The target, an E3 ubiquitin ligase complex SCF subunit from Hymenoscyphus: MSSSATTILTLVSEDRVNVLVDKDAISGRSSLISDLLADLDEAAAEYPIPISKVKGDILKKVVEWCEHHKDDASEPQNLAGKKVSTWDQEFFNNEDDVTFDIILAANFLEIKGLLHLGVKLVANQIRGLNAQQIREKFGLEDDLTPEEKDRIRRENAWADDL

The starting binder, a 113-residue nanobody: QVQLQESGGGLVQAGGSLRLSCAASGNSISRLVMGWYRQAPGKEREFVAAITSNGGTAYADSVKGRFTISRDNAKNTVYLQMNSLKPEDTAVYYCASTSGLYWGQGTQVTVSS

Predicted structure:
Amino acid sequence: MSSSATTILTLVSEDRVNVLVDKDAISGRSSLISDLLADLDEAAAEYPIPISKVKGDILKKVVEWCEHHKDDASEPQNLAGKKVSTWDQEFFNNEDDVTFDIILAANFLEIKGLLHLGVKLVANQIRGLNAQQIREKFGLEDDLTPEEKDRIRRENAWADDL
Amino acid sequence: QVQLQESGGGLVQAGGSLRLSCAASGNSISRLVMGWYRQAPGKEREFVAAITSNGGTAYADSVKGRFTISRDNAKNTVYLQMNSLKPEDTAVYYCASTSGLYWGQGTQVTVSS
Repeated sequence: MSSSATTILTLVSEDRVNVLVDKDAISGRSSLISDLLADLDEAAAEYPIPISKVKGDILKKVVEWCEHHKDDASEPQNLAGKKVSTWDQEFFNNEDDVTFDIILAANFLEIKGLLHLGVKLVANQIRGLNAQQIREKFGLEDDLTPEEKDRIRRENAWADDL
Repeated sequence: QVQLQESGGGLVQAGGSLRLSCAASGNSISRLVMGWYRQAPGKEREFVAAITSNGGTAYADSVKGRFTISRDNAKNTVYLQMNSLKPEDTAVYYCASTSGLYWGQGTQVTVSS
């Protein structure tokens, strides 16, 4: 592959899907990719970069988000008090499992803006629902132990700032 | 929510030129990395060219110097100028976002020797 050395990266998903992305868009939004590129020489960055924990369908959506937001201001620490754009609302207008997979991918790729946005939108959907309604909305089985629920809450405590 | 439609394919003699167009509808593609891919019979789809939102380009080695990708964001359209065509360029050419989310239906390019 011969390209302008600084323009486009190839990412390879868990299920072996190649996804091409604007280098500046992904490195500006993903600290994982930014740190990886800082450690690579130019020739190594021309080879595909494996993204082993993200399925291709989800990776495609993540890179779309990063490219859309390429030239936006630096990521805020949270989205409190900020209006979610129509584009971002439509981006997250998905089946719940896709939304959760995007949140997990944003966490793995260290894309704080996407992670905070996703968590905020899920929190808005569940505001006012009881535990039974939440389980029904997200298709959750009654199989998480109280310890697992507490661990999940502790690991995501920062998200409550949204 | 982007629909892509290619046009401009056809039959051309080796050494000739074609210009492909990709019209987008539904939403703006101005912020997307757009590209062209091709698939010859019995082969896997392969990357041809891409263009970033700011005009940066990348090309497959097999087409570098012969093909030029461009975009007109006001017309929501991407182009592929193909010069010095060879029989091995024969394929169905697809316009796509390079993320792979949006694909056109393809246009046939056939280069006769």

The site combined a helical face of the target (K60, K61, V63, E64, E67, H68) with neighboring strands (I8, L20, D22). Numbering runs sequentially along each chain, with no antibody scheme. Every structure here was predicted, and each verdict on binding was computed from those models rather than measured.

Round 1 tried V33W, T57S and S99T on the starting binder. V33 in CDR1 had rested against target D22 and E67, with a backbone hydrogen bond to E67. T57 in CDR2 had grazed target T7, and S99 in CDR3 had contacted target K60 and V63. For this variant, predicted affinity declined sharply. No reliable pose emerged. The bulky tryptophan may not have fitted, but the swaps were not separated, and all were dropped.

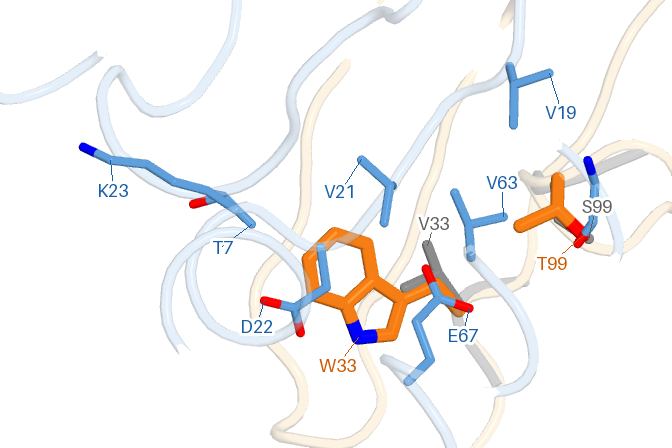
V33W and S99T overlaid on the earlier pose near target D22, K60, V63 and E67, with old side chains gray, new ones orange and target residues blue. The close-ups each come from a single predicted structure, whose polar contacts are dashed; the text follows the consensus of the predictions, so the two can differ.

Round 2 made A58K in CDR2, where alanine had only just reached target I8. When it was introduced, predicted binding improved greatly. The lysine lay against I8, and binder S53 gained a hydrogen bond to target K70. Its longer chain probably supplied useful contact and helped CDR2 settle. This became the working design.

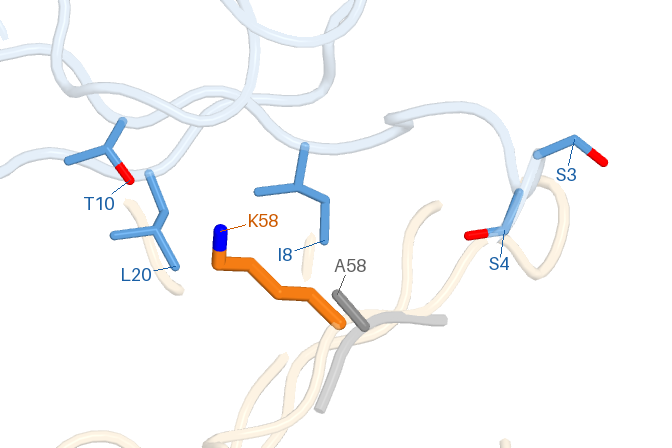
A58K beside target I8, T10 and L20.

Round 3 made R31Y in CDR1. The arginine had leaned on target H68, hydrogen-bonded to its backbone and formed a salt bridge with target D72. After the swap, the binder showed a predicted gain in affinity. The tyrosine hydrogen-bonded to target E64 and nestled against E64, E67, H68 and W87. A broad ring with a polar tip apparently outweighed the salt bridge, and Y31 was kept.

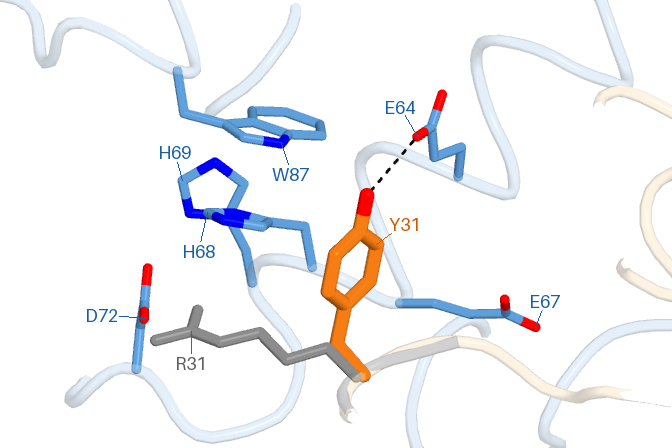
R31Y among target E64, E67, H68, D72 and W87.

Round 4 combined Y31N, T52K and G100D. Y31 had held the helical contacts just described, T52 in CDR2 had sat against target I8 and D22, and G100 in CDR3 had brushed target K60. Predicted affinity after these swaps was much reduced, and the binder could not be placed with confidence. Losing the ring plausibly contributed, though either new charge could also have hurt. None was kept.

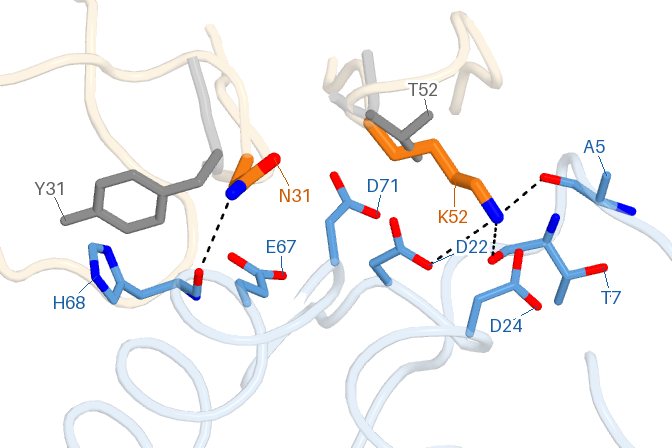
T52K and Y31N with target T7, D22, E67 and H68.

Round 5 combined N54W, T98I and G100E. Binder N54 and G100 had lightly touched target K70 and K60, respectively, while T98 in CDR3 had hydrogen-bonded to the backbone of target L20 through both its backbone and its side chain. Judged against the working design, the set conferred far weaker predicted binding and was discarded. There was no trustworthy pose to inspect. Isoleucine lacks threonine's hydroxyl, which made T98I a suspect, though an unproven one.

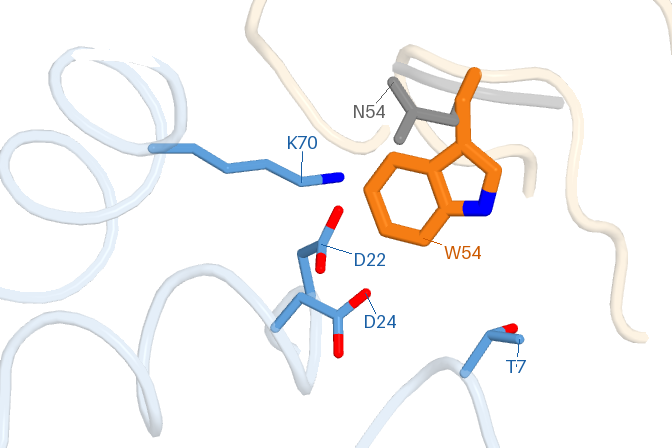
N54W overlaid on the earlier pose near target T7, D22, D24 and K70.

Round 6 tried Y31H, replacing the ring that had spanned target E64, E67, H68 and W87. For this variant, computed affinity declined steeply. Histidine retained E67 and H68 but lost W87 and E64, including the hydrogen bond. The smaller ring seemed too short to bridge the patch, so tyrosine stayed.

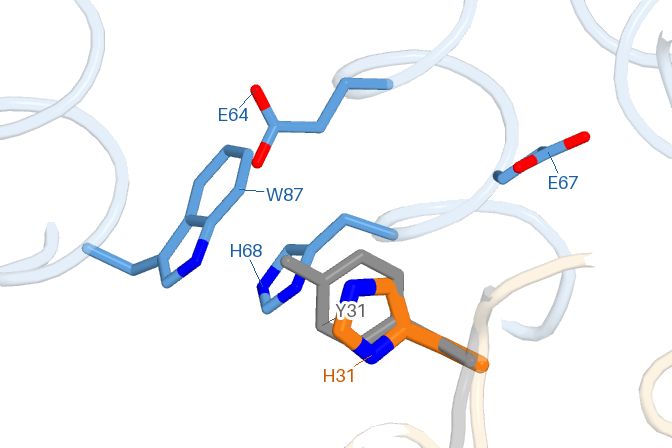
Y31H against target E64, E67, H68 and W87.

Round 7 made L32K in CDR1, where leucine had skimmed target E64 and E67. When it entered the working design, modelled binding weakened. The lysine formed a salt bridge with E64, but binder Y31 stopped packing against that glutamate. The new charge pair may have disturbed a more valuable neighboring contact, and L32 was retained.

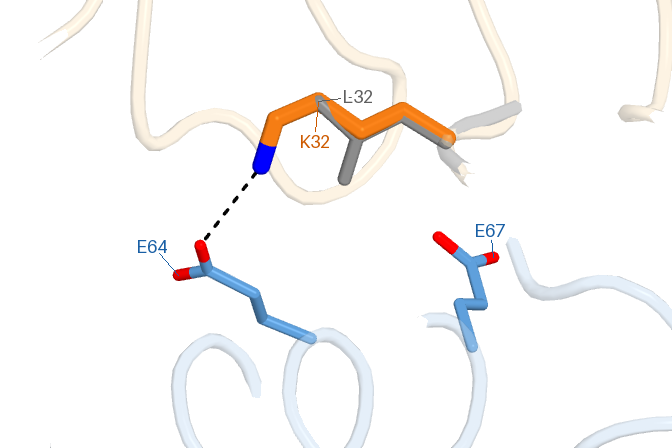
L32K near target E64 and E67.

Round 8 tried G100Q, at a glycine in marginal contact with target K60. Afterward the binder showed about the same predicted affinity as the working design. Glutamine lay along K60 and hydrogen-bonded to the backbone of target N18. Those contacts brought no evident benefit, perhaps because ordering a flexible side chain has a cost. Glycine stayed.

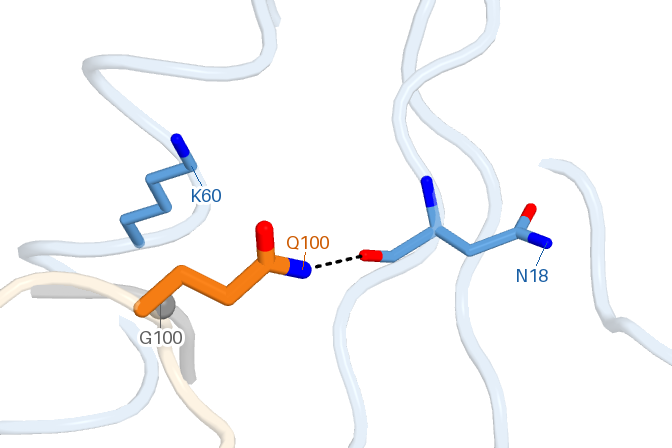
G100Q with target N18 and K60.

Round 9 combined Y31R, N54Q and L101Y. Y31 had covered its helical patch, N54 had grazed target K70, and L101 in CDR3 had rested on target K60, K61 and E64. Expected affinity after the swaps was greatly reduced. R31 recovered its original contacts with target H68 and D72, Q54 scarcely reached target K70 and D71, and Y101 hydrogen-bonded to target K61 but left K60. Binder S53 also lost its bond to K70. Undoing round 3 probably explained part of the drop, and the set was rejected.

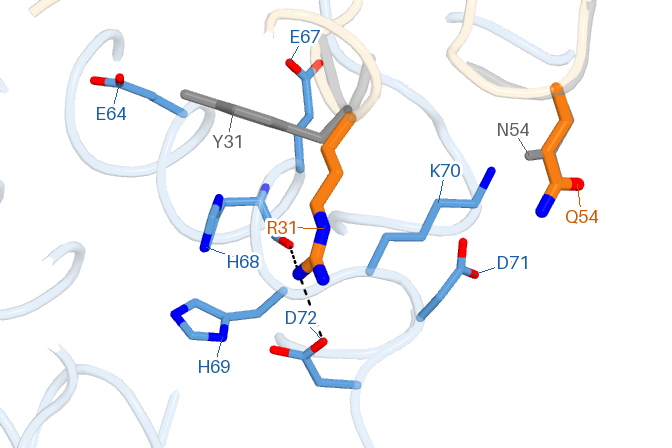
Y31R and N54Q near target E64, H68, K70, D71 and D72.

Round 10 made S99I, where serine had by then only lightly touched target V19, L20, K60 and V63. Compared with the working design, it conferred diminished predicted binding. Isoleucine pressed against target K60, V63 and E64, but binder Y31 lost its packing on E64, L101 its packing on K60, and Y102 its hydrogen bond to E64. The branched side chain likely crowded its neighbors, and it was not kept.

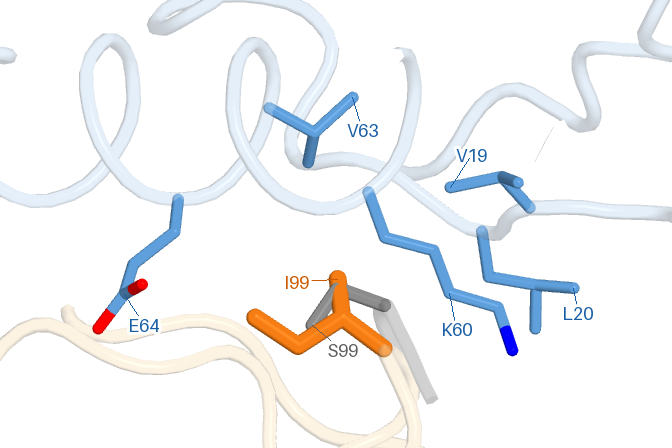
S99I among target V19, L20, K60, V63 and E64.

Round 11 tried K58I, replacing the lysine that had lain against target I8. For this variant, predicted affinity declined. Isoleucine also contacted I8, but binder T52 came away from target D22. Touching I8 was apparently not enough, and lysine's flexible, unbranched chain may have positioned CDR2 better. K58 remained.

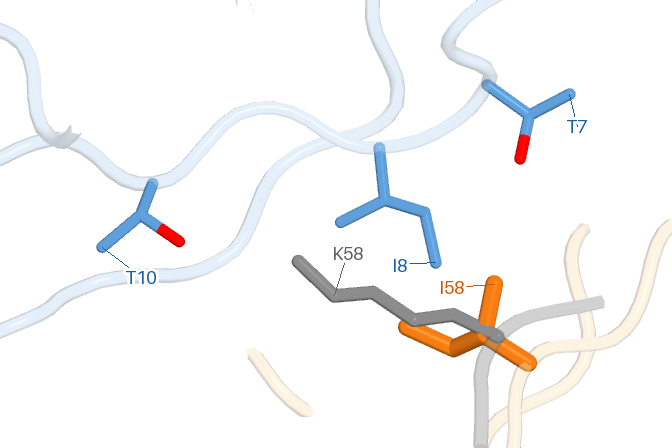
K58I beside target T7, I8 and T10.

Round 12 tested L101Y alone, at the leucine spanning target K60, K61 and E64. When it was introduced, computed binding weakened. Tyrosine held K60 and K61, and binder S99 gained contact with K60, but neither Y101 nor Y31 packed against target E64. The ring was probably too large for this spot, so leucine stayed.

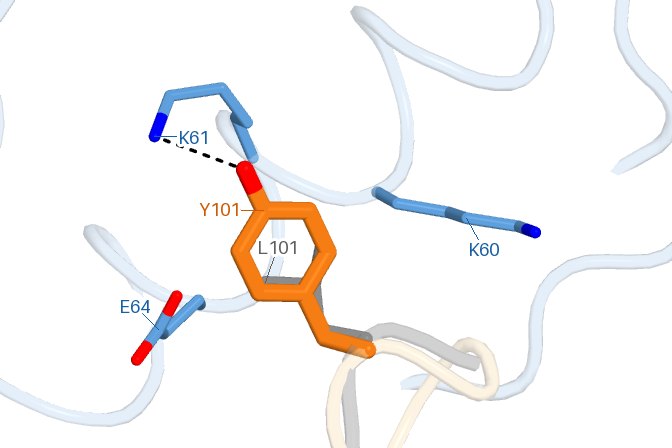
L101Y against target K60, K61 and E64.

Round 13 made V33S. Valine had contacted target I8, D22 and E67, with a backbone hydrogen bond to E67. After the swap, the binder showed a modelled gain in affinity over the working design. Serine gave up the packing, kept the backbone bond and added a side-chain hydrogen bond to E67. A small hydroxyl likely suited these acidic surroundings better than a hydrophobic group. S33 was carried forward.

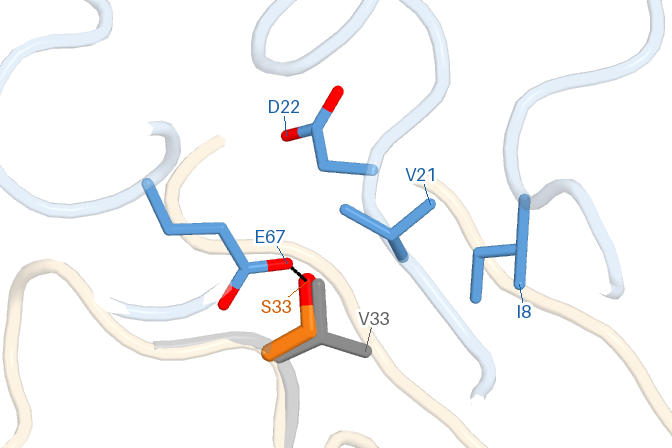
V33S with target I8, V21, D22 and E67.

Round 14 combined G56N, S99N and L101I. G56 in CDR2 had brushed target T7, S99 had sat loosely by target V19, L20, K60 and V63, and L101 had covered target K60, K61 and E64. Predicted affinity after these swaps was improved. N56 settled against T7 and N99 against V63, while I101 preserved leucine's contacts. Modestly filling gaps may have helped, but no single swap could be credited. All three joined the working design.

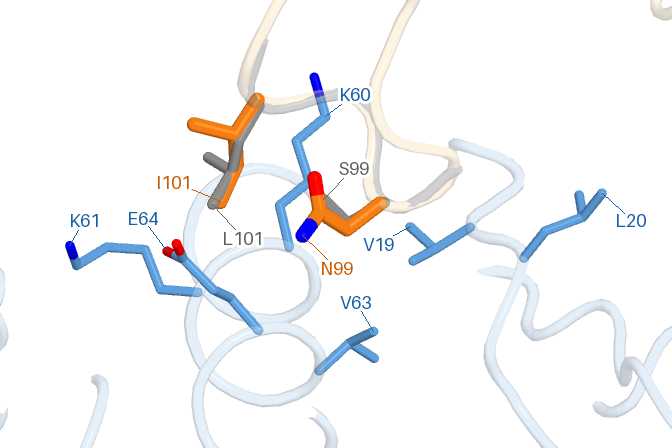
L101I and S99N near target L20, K60, K61, V63 and E64.

Round 15 tried Y31N alone, where tyrosine had still bonded to target E64 and lain against E64, E67, H68 and W87. Judged against the working design, it conferred weaker predicted binding. Asparagine made only glancing contact with E67 and H68. Like histidine, it presumably lacked the reach and surface to cover the patch, and Y31 stayed.

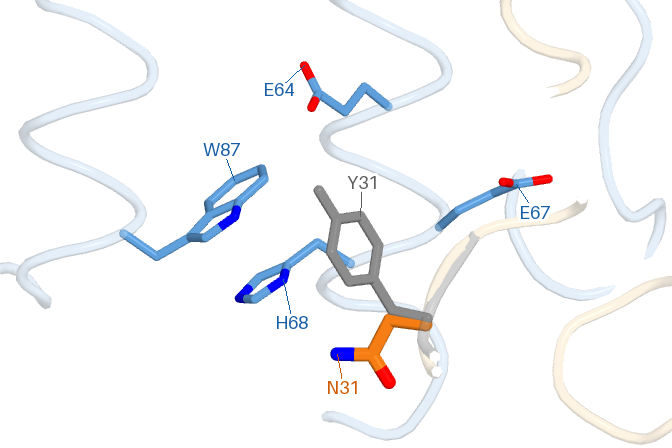
Y31N beside target E64, E67, H68 and W87.

Round 16 made G100Q in the updated working design, where glycine had still just grazed target K60. For this variant, predicted affinity held steady. Glutamine again contacted K60 and bonded to the backbone of target N18, while binder N99 gained packing on K60 and a hydrogen bond to its backbone. The added contacts did not explain the flat result, and glycine was retained.

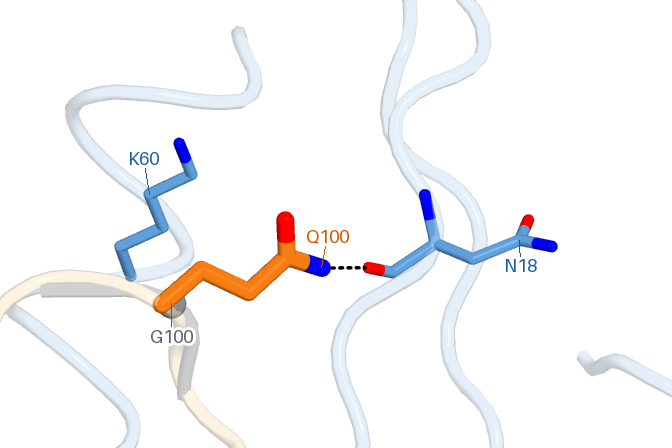
G100Q next to target N18 and K60.

The best design overall carried R31Y, V33S, G56N, A58K, S99N and L101I. It had a confidently modelled interface and was predicted to bind far better than the start.

Its sequence: QVQLQESGGGLVQAGGSLRLSCAASGNSISYLSMGWYRQAPGKEREFVAAITSNGNTKYADSVKGRFTISRDNAKNTVYLQMNSLKPEDTAVYYCASTNGIYWGQGTQVTVSS

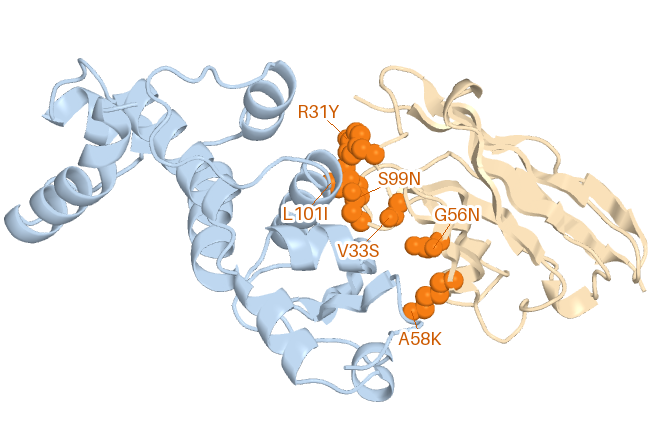
The final complex, with the target pale blue, the binder pale orange and side chains that differ from the start as orange spheres.

On the target's helical face, the predictions favored tyrosine at binder position 31, reaching across target E64, E67, H68 and W87, and a small hydrogen-bond donor at 33 for target E67. They also favored an aliphatic leucine or isoleucine at 101 over target K60, K61 and E64, with binder Y102 bonding to E64 alongside. On the strands, lysine at 58 was preferred to alanine or isoleucine against target I8. Binder F47 and T98 held target L20, and T52 held target I8 and D22, though none of these was tested alone. Binder N54 bonded to target K70, and asparagines at 56 and 99 were favored as a package with I101.

The predictions argued against replacing Y31, and against lysine at 32, isoleucine at 99 or tyrosine at 101, each of which cost Y31 its packing on target E64. Tryptophan at 33 or 54 and acidic residues at 100 appeared only in combinations that lost a reliable pose, so they remained suspects. Extra contacts were no guarantee of a predicted gain, particularly when they disturbed those already made around target E64.